# Side-chain changes in a minibinder against a bacterial DUF952 protein

A helical leucine, set among glutamates and met by both helices of the binder's interface, distinguished this site on a bacterial DUF952 domain-containing protein. All structures and binding outcomes described here were computed, and none was measured experimentally.

Target sequence: MFHIAQAARFEAAGRSGIYEPELYPLEGFIHCSFIEQVVPVANRLFKGQRNLVLLEFECAQLEAPVKLENLEGGEGLFPHLYGVLPVSAISTVHEFDCDTHGEFSLPAALSR

Starting minibinder, 82 residues: MEPGESREEFRHRLLLLALEILPEEERRAGRGFKYANLPEDKKREFRRQLRAVIRYAVDKPMSIEEAEAKLRAFLRAFIRAQ

Backbone model:
């Protein structure tokens, strides 16, 4: 399961052991994605943004509940983590950069 | 809402706007009110109400200026009730 994070917020999480996105205080959950949802979300909500990382983590490592929901008003259901993300649950931190047009693609390690 | 902006993009902008204006409305209220210090049940109620306000603005799309006015009105009413 994946989450698109600002690099600075992930760096702060390395010191505290807990990742919390900027909007968590107002939403009460973390927006997550299955692999096939990552690029559409990135191009819809993060187009042209720099200093991002893609966090990969296993649901089995999480104590907080994950709910498959559509709260954003778009199409499809997305996993929402109702709690903070422990850094110990993160298996891989991928570089996540857009091209010169601001479009994202999957990191090479996740592409076939 | 801007031309070509999706409902999801507008919702995201409204959440970021709410995050930006919340400390302003806390200072305006005085009396040392801080959202961060509320009990979890009050924070959960706030999040529920905020989500409803944002959903209304997204479902009946309006300018960012109109949405900001609605967000400020919500924040003031919520803080006053605490």
């Amino acid at each position: 399961m994946f989450h698109i994070a600002q690099a600075a917020r992930f760096e702060a999480a390395g010191r505290s052991g807990i990742y919390e996105p900027e909007l968590y205080p107002l939403e009460g959950f973390i927006h997550c994605s299955f692999i096939e949802q990552v690029v559409p979300v990135a191009n819809r909500l993060f187009k042209g943004q720099r200093n991002l990382v893609l966090l990969e983590f296993e649901c089995a490592q999480l104590e907080a509940p994950v709910k498959l929901e559509n709260l954003e008003g778009g199409e499809g259901l997305f996993p929402h983590l109702y709690g903070v993300l422990p850094v110990s649950a993160i298996s891989t931190v991928h570089e996540f950069d857009c091209d010169t047009h601001g479009e994202f693609s999957l990191p090479a390690a996740l592409s076939r | 809402m801007e031309p070509g902006e999706s409902r999801e993009e507008f919702r995201h902008r409204l959440l970021l706007l709410a995050l930006e204006i919340l400390p302003e409305e806390e200072r305006r209220a005085g009396r040392g009110f801080k959202y961060a210090n509320l009990p979890e049940d009050k924070k959960r109620e706030f999040r529920r109400q905020l989500r409803a306000v944002i959903r209304y603005a997204v479902d009946k799309p309006m300018s960012i200026e109109e949405a900001e006015a609605k967000l400020r009105a919500f924040l003031r009413a919520f803080i006053r009730a605490q």

That leucine, target Leu26, lay against binder Leu19 in helix 1 and Phe46, Arg47 and Leu50 in helix 2. Binder Leu15 and Leu16 covered target Leu23, while the early part of helix 1 reached target Arg44, Leu45 and the loop around Glu72.

## 1. Arginine 11 to tyrosine

Changing binder arginine 11 to tyrosine was predicted to boost binding. This helix 1 position gave up a salt bridge to target Glu27 and a hydrogen bond to the Leu71 backbone, but still rested against Glu72. Binder Arg55 took over the backbone bond and also met target Glu72, which may have offset the losses. The change was carried forward.

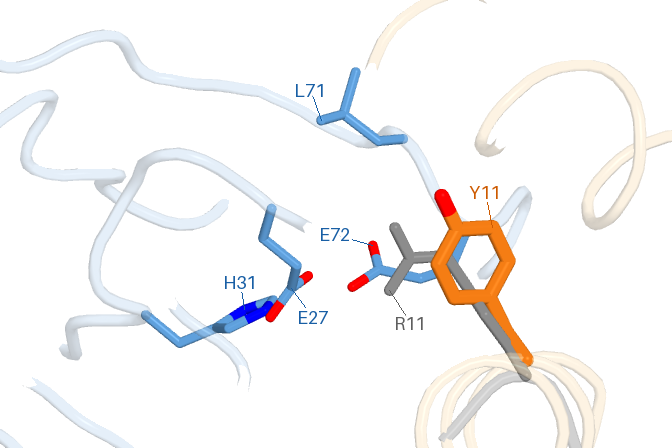
Arginine 11 to tyrosine, with the old side chain gray, the new one orange, and target Glu27, His31, Leu71 and Glu72 blue. Throughout, dashed lines are the polar contacts of just the one model drawn; the text counts only contacts that most of the models share.

## 2. Arginine 55 to histidine

With arginine 55 changed to histidine in helix 2, the candidate was predicted to bind worse than the best design so far. Histidine preserved the contacts with target Leu71 and Glu72, although binder Arg7 lost its hydrogen bond to the target Gly73 backbone. Being mostly neutral, histidine may have complemented acidic Glu72 less well.

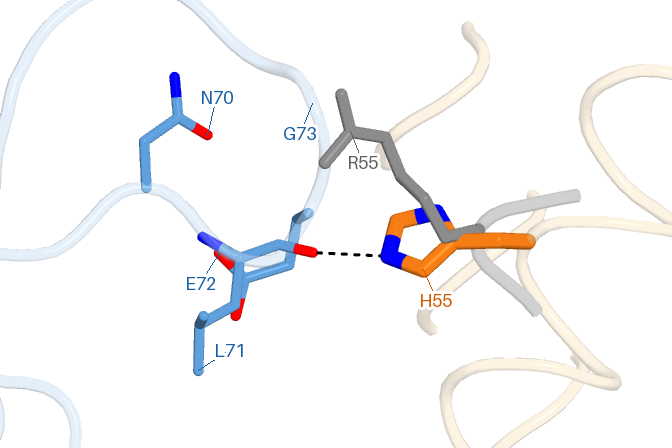
Arginine 55 to histidine, beside target Asn70 through Gly73.

## 3. Alanine 18 to glutamine

The change of alanine 18 to glutamine in helix 1 was predicted to diminish binding greatly. Alanine had only grazed target Leu26, and the candidate could not be placed reliably on the target. A longer, polar side chain may have suited this hydrophobic spot poorly.

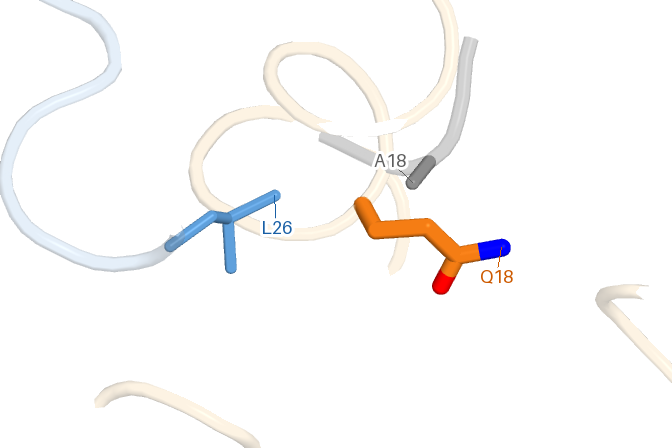
Alanine 18 to glutamine, laid onto the earlier design's pose near target Leu26.

## 4. Arginine 55 to glutamine

Binding was predicted to diminish when binder arginine 55 became glutamine. The shorter, neutral side chain lost the hydrogen bond to the target Leu71 backbone and scarcely reached Leu71 or Glu72, suggesting that length or charge mattered at this loop.

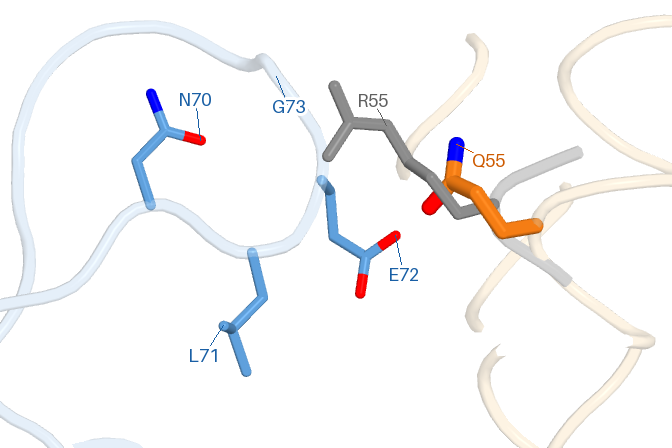
Arginine 55 to glutamine, with target Asn70 through Gly73.

## 5. Leucine 16 to tyrosine and arginine 55 to glutamate

A candidate combining leucine 16 to tyrosine with arginine 55 to glutamate was predicted to bind worse. In helix 1, Tyr16 kept the contact with target Leu23 and added Glu22. Binder Glu55, however, merely brushed target Leu71, without arginine's hydrogen bond or its contact with Glu72. This candidate alone could not separate the two effects.

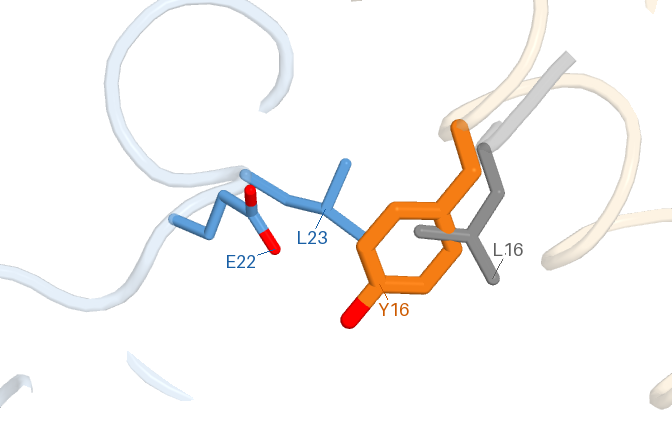
Leucine 16 to tyrosine, beside target Glu22 and Leu23.

## 6. Arginine 55 to glutamate

On its own, arginine 55 to glutamate was predicted to diminish binding sharply. The hydrogen bond to target Leu71 again disappeared, and binder Glu8 sat close to the like-charged target Glu72. Repulsion from this acidic loop was a plausible cause. The milder decline of candidate 5 suggested that binder Tyr16 had partly compensated there.

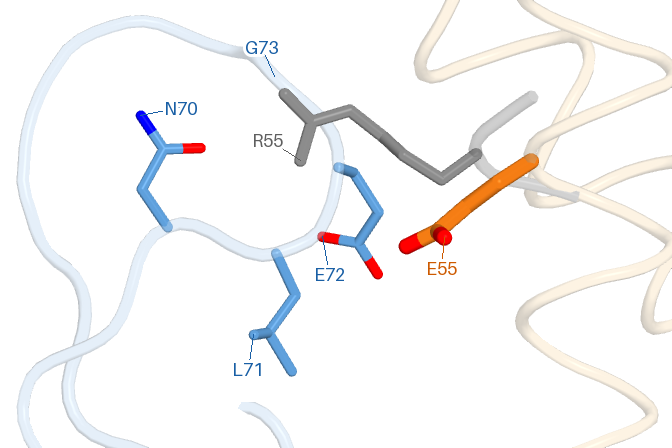
Arginine 55 to glutamate, near target Asn70 through Gly73.

## 7. Arginine 55 to aspartate

Changing arginine 55 to aspartate gave a candidate predicted to bind far worse. Aspartate made only glancing contact with target Leu71, forfeiting the backbone bond and the packing against Glu72. Both acids thus fared worse than histidine or glutamine, consistent with a preference for positive charge.

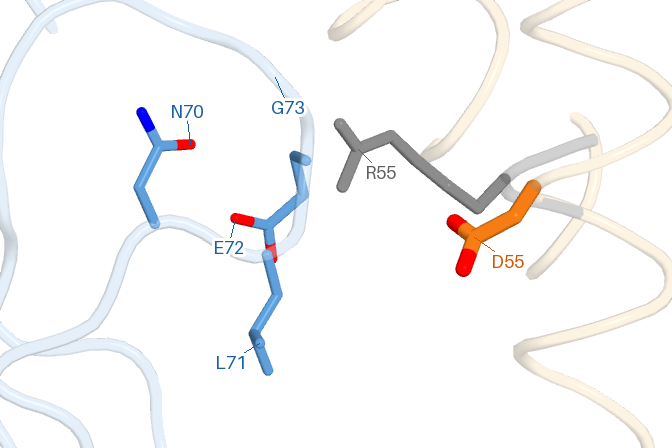
Arginine 55 to aspartate, alongside target Asn70 through Gly73.

## 8. Tyrosine 35 to phenylalanine and arginine 55 to histidine

Together, tyrosine 35 to phenylalanine and arginine 55 to histidine were predicted to diminish binding. Lacking a hydroxyl, Phe35 in the binder's loop lost the hydrogen bond to the target Pro25 backbone and most of the packing there. Binder His55 again held target Leu71 and Glu72. Because histidine had been unfavorable alone, the cost of removing the hydroxyl remained uncertain.

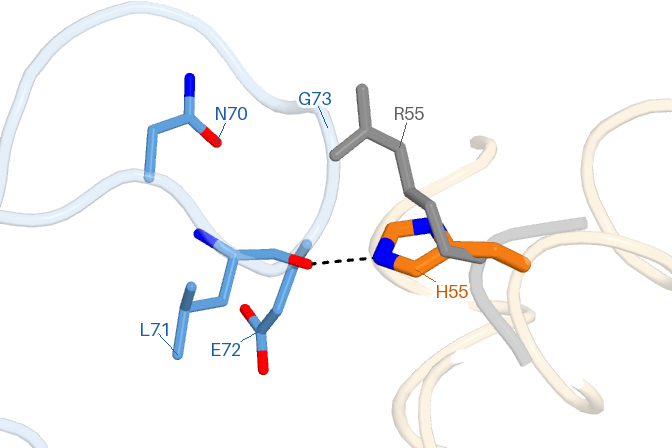
Arginine 55 to histidine, shown with target Asn70 through Gly73.

## 9. Serine 6 to leucine

The candidate carrying serine 6 to leucine, in the loop before helix 1, was predicted to bind worse. Serine had lightly touched target Arg44, whereas leucine found no lasting partner, and binder Glu9 lost contact with target Leu45. These peripheral differences did not clearly explain the result.

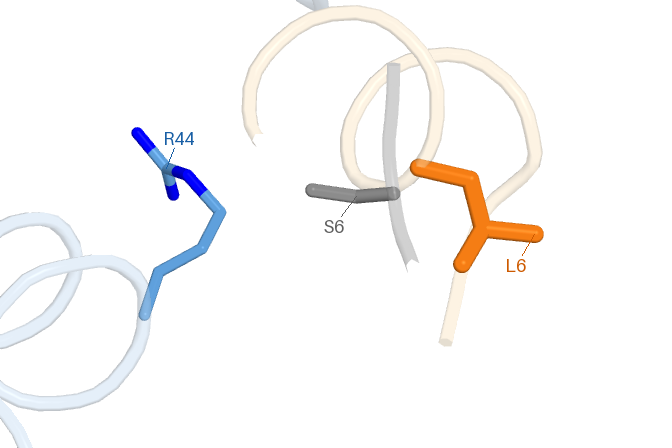
Serine 6 to leucine, with target Arg44.

## 10. Glutamate 8 to aspartate and arginine 51 to phenylalanine

Pairing glutamate 8 to aspartate with arginine 51 to phenylalanine was predicted to diminish binding severely. Binder Glu8 in helix 1 had lain against target Gly74 and hydrogen-bonded to the Glu75 backbone, while binder Arg51 in helix 2 had leaned on target Leu71. No dependable model of the complex emerged, and neither the shorter acid nor the aromatic ring could be blamed individually.

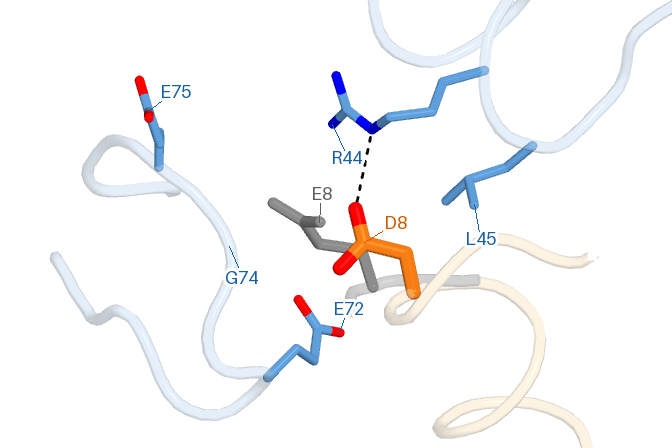
Glutamate 8 to aspartate, with target Arg44, Leu45, Glu72, Gly74 and Glu75.

## 11. Arginine 47 to leucine

After arginine 47 in helix 2 was changed to leucine, the design was predicted to bind much worse. Leucine still met target Leu26 and Glu27 but no longer reached Gly28. New hydrogen bonds from binder Tyr35 and Arg55 to the target backbone did not compensate, perhaps because a positive charge beside target Glu27 had gone.

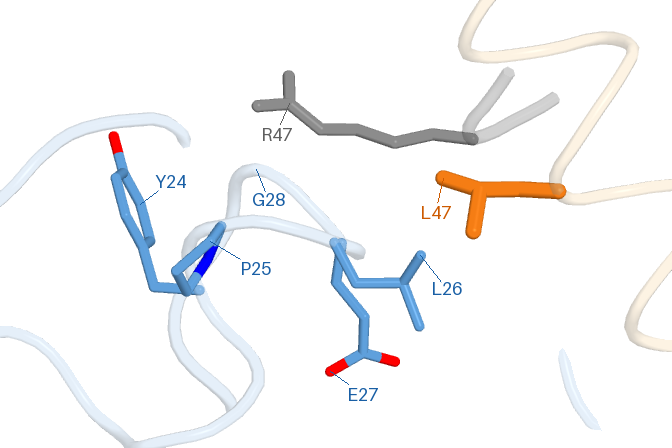
Arginine 47 to leucine, beside target Tyr24 through Gly28.

## 12. Alanine 18 to tryptophan

Changing binder alanine 18 to tryptophan was predicted to diminish binding drastically. Alanine's faint contact with target Leu26 gave way to a complex too uncertain to interpret. Taken with the glutamine result, this suggested limited room for long or bulky side chains.

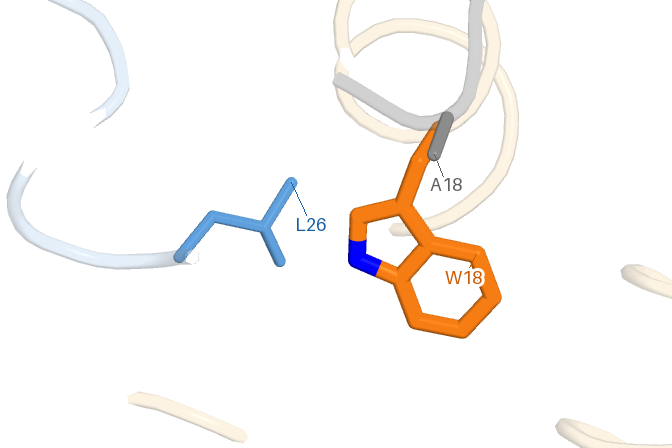
Alanine 18 to tryptophan, with target Leu26.

## 13. Tyrosine 11 to methionine

The candidate with tyrosine 11 changed to methionine was predicted to bind far worse. Methionine retained the contact with target Glu72, but binder Arg7, Glu8 and Glu9 lost interactions with target Gly73, Gly74 and Leu45, respectively. The rigid ring may have seated helix 1 better than a flexible chain did.

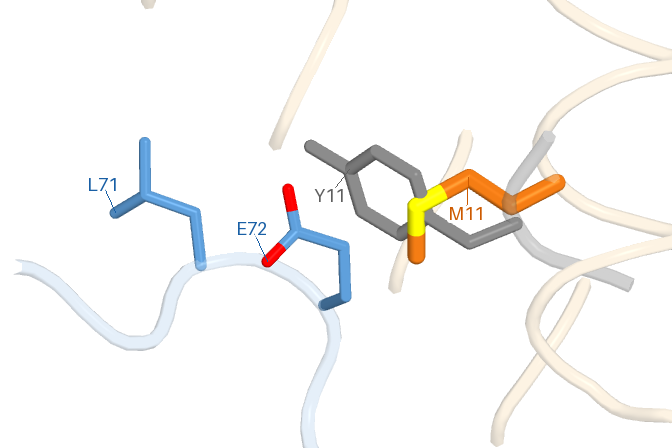
Tyrosine 11 to methionine, next to target Leu71 and Glu72.

## 14. Tyrosine 11 to leucine and arginine 51 to methionine

Binding was predicted to diminish steeply when tyrosine 11 to leucine accompanied arginine 51 to methionine. The original residues had rested against target Glu72 and Leu71, respectively, and their replacements left the binder without a reliable placement. Losing the ring, the charge or both could have been responsible.

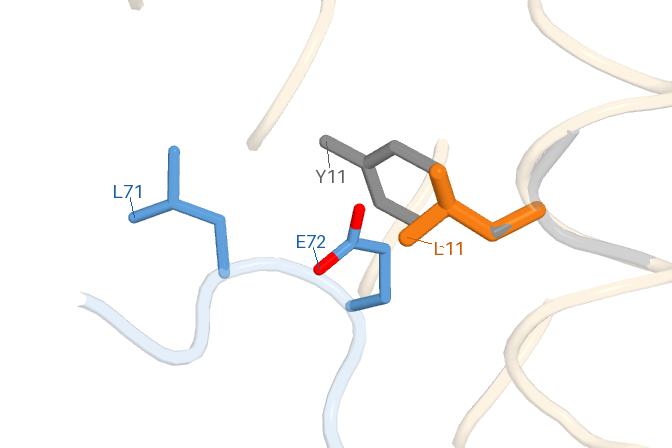
Tyrosine 11 to leucine, laid onto the earlier design's pose near target Leu71 and Glu72.

## 15. Arginine 47 to tyrosine

With arginine 47 changed to tyrosine, the candidate was predicted to bind much worse. Tyrosine hydrogen-bonded to target Glu27 and reached Phe29, but abandoned Leu26 and Gly28. Like leucine, it lacked arginine's charge, for which a neutral hydrogen bond was apparently no substitute.

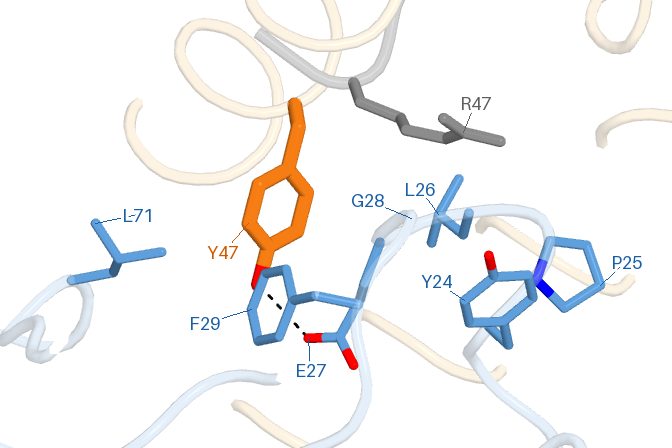
Arginine 47 to tyrosine, with target Tyr24 through Phe29 and Leu71.

## 16. Leucine 16 to tyrosine and alanine 18 to valine

Combining leucine 16 to tyrosine with alanine 18 to valine gave a candidate predicted to bind better than the best design so far. Binder Tyr16 spanned target Glu22 as well as Leu23, and binder Val18 nestled against target Leu26, which alanine had hardly reached. Compact, hydrophobic valine plausibly fitted where glutamine and tryptophan had not. Neither change was tested alone, and both were kept.

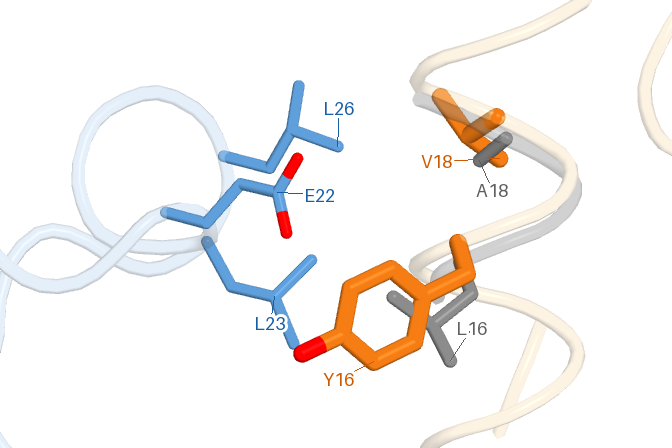
Leucine 16 to tyrosine and alanine 18 to valine, with target Glu22, Leu23 and Leu26.

## The final design and the target's preferences

Candidate 16 was the best overall, carrying Tyr11, Tyr16 and Val18. Its interface was modelled with confidence, and it was predicted to bind better than the starting design.

Final sequence: MEPGESREEFYHRLLYLVLEILPEEERRAGRGFKYANLPEDKKREFRRQLRAVIRYAVDKPMSIEEAEAKLRAFLRAFIRAQ

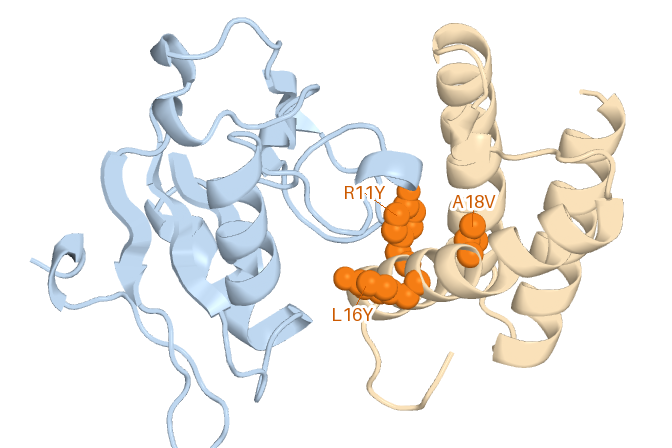
The final complex, with the target pale blue, the binder pale orange and the side chains changed from the start as orange spheres.

The predictions favored hydrophobic cover for target Leu23 and Leu26, supplied by binder Leu15, Leu19, Phe46 and the pairing of aromatic Tyr16 with compact Val18. Beside this patch, binder Tyr35 offered a hydrogen bond to the target Pro25 backbone. The acidic surroundings favored long, positive side chains: binder Arg47 along target Leu26 to Gly28, and binder Arg55 at target Leu71 and Glu72. Binder position 11 was the exception, where tyrosine outperformed both arginine and methionine.

The predictions argued against acids at binder position 55 and, less strongly, neutral residues there. They also disfavored leucine or tyrosine at 47, long or bulky side chains at 18, and leucine at 6. Binder Glu8, Tyr35 and Arg51 were replaced only in unfavorable pairs of changes, so the case for keeping each was more tentative.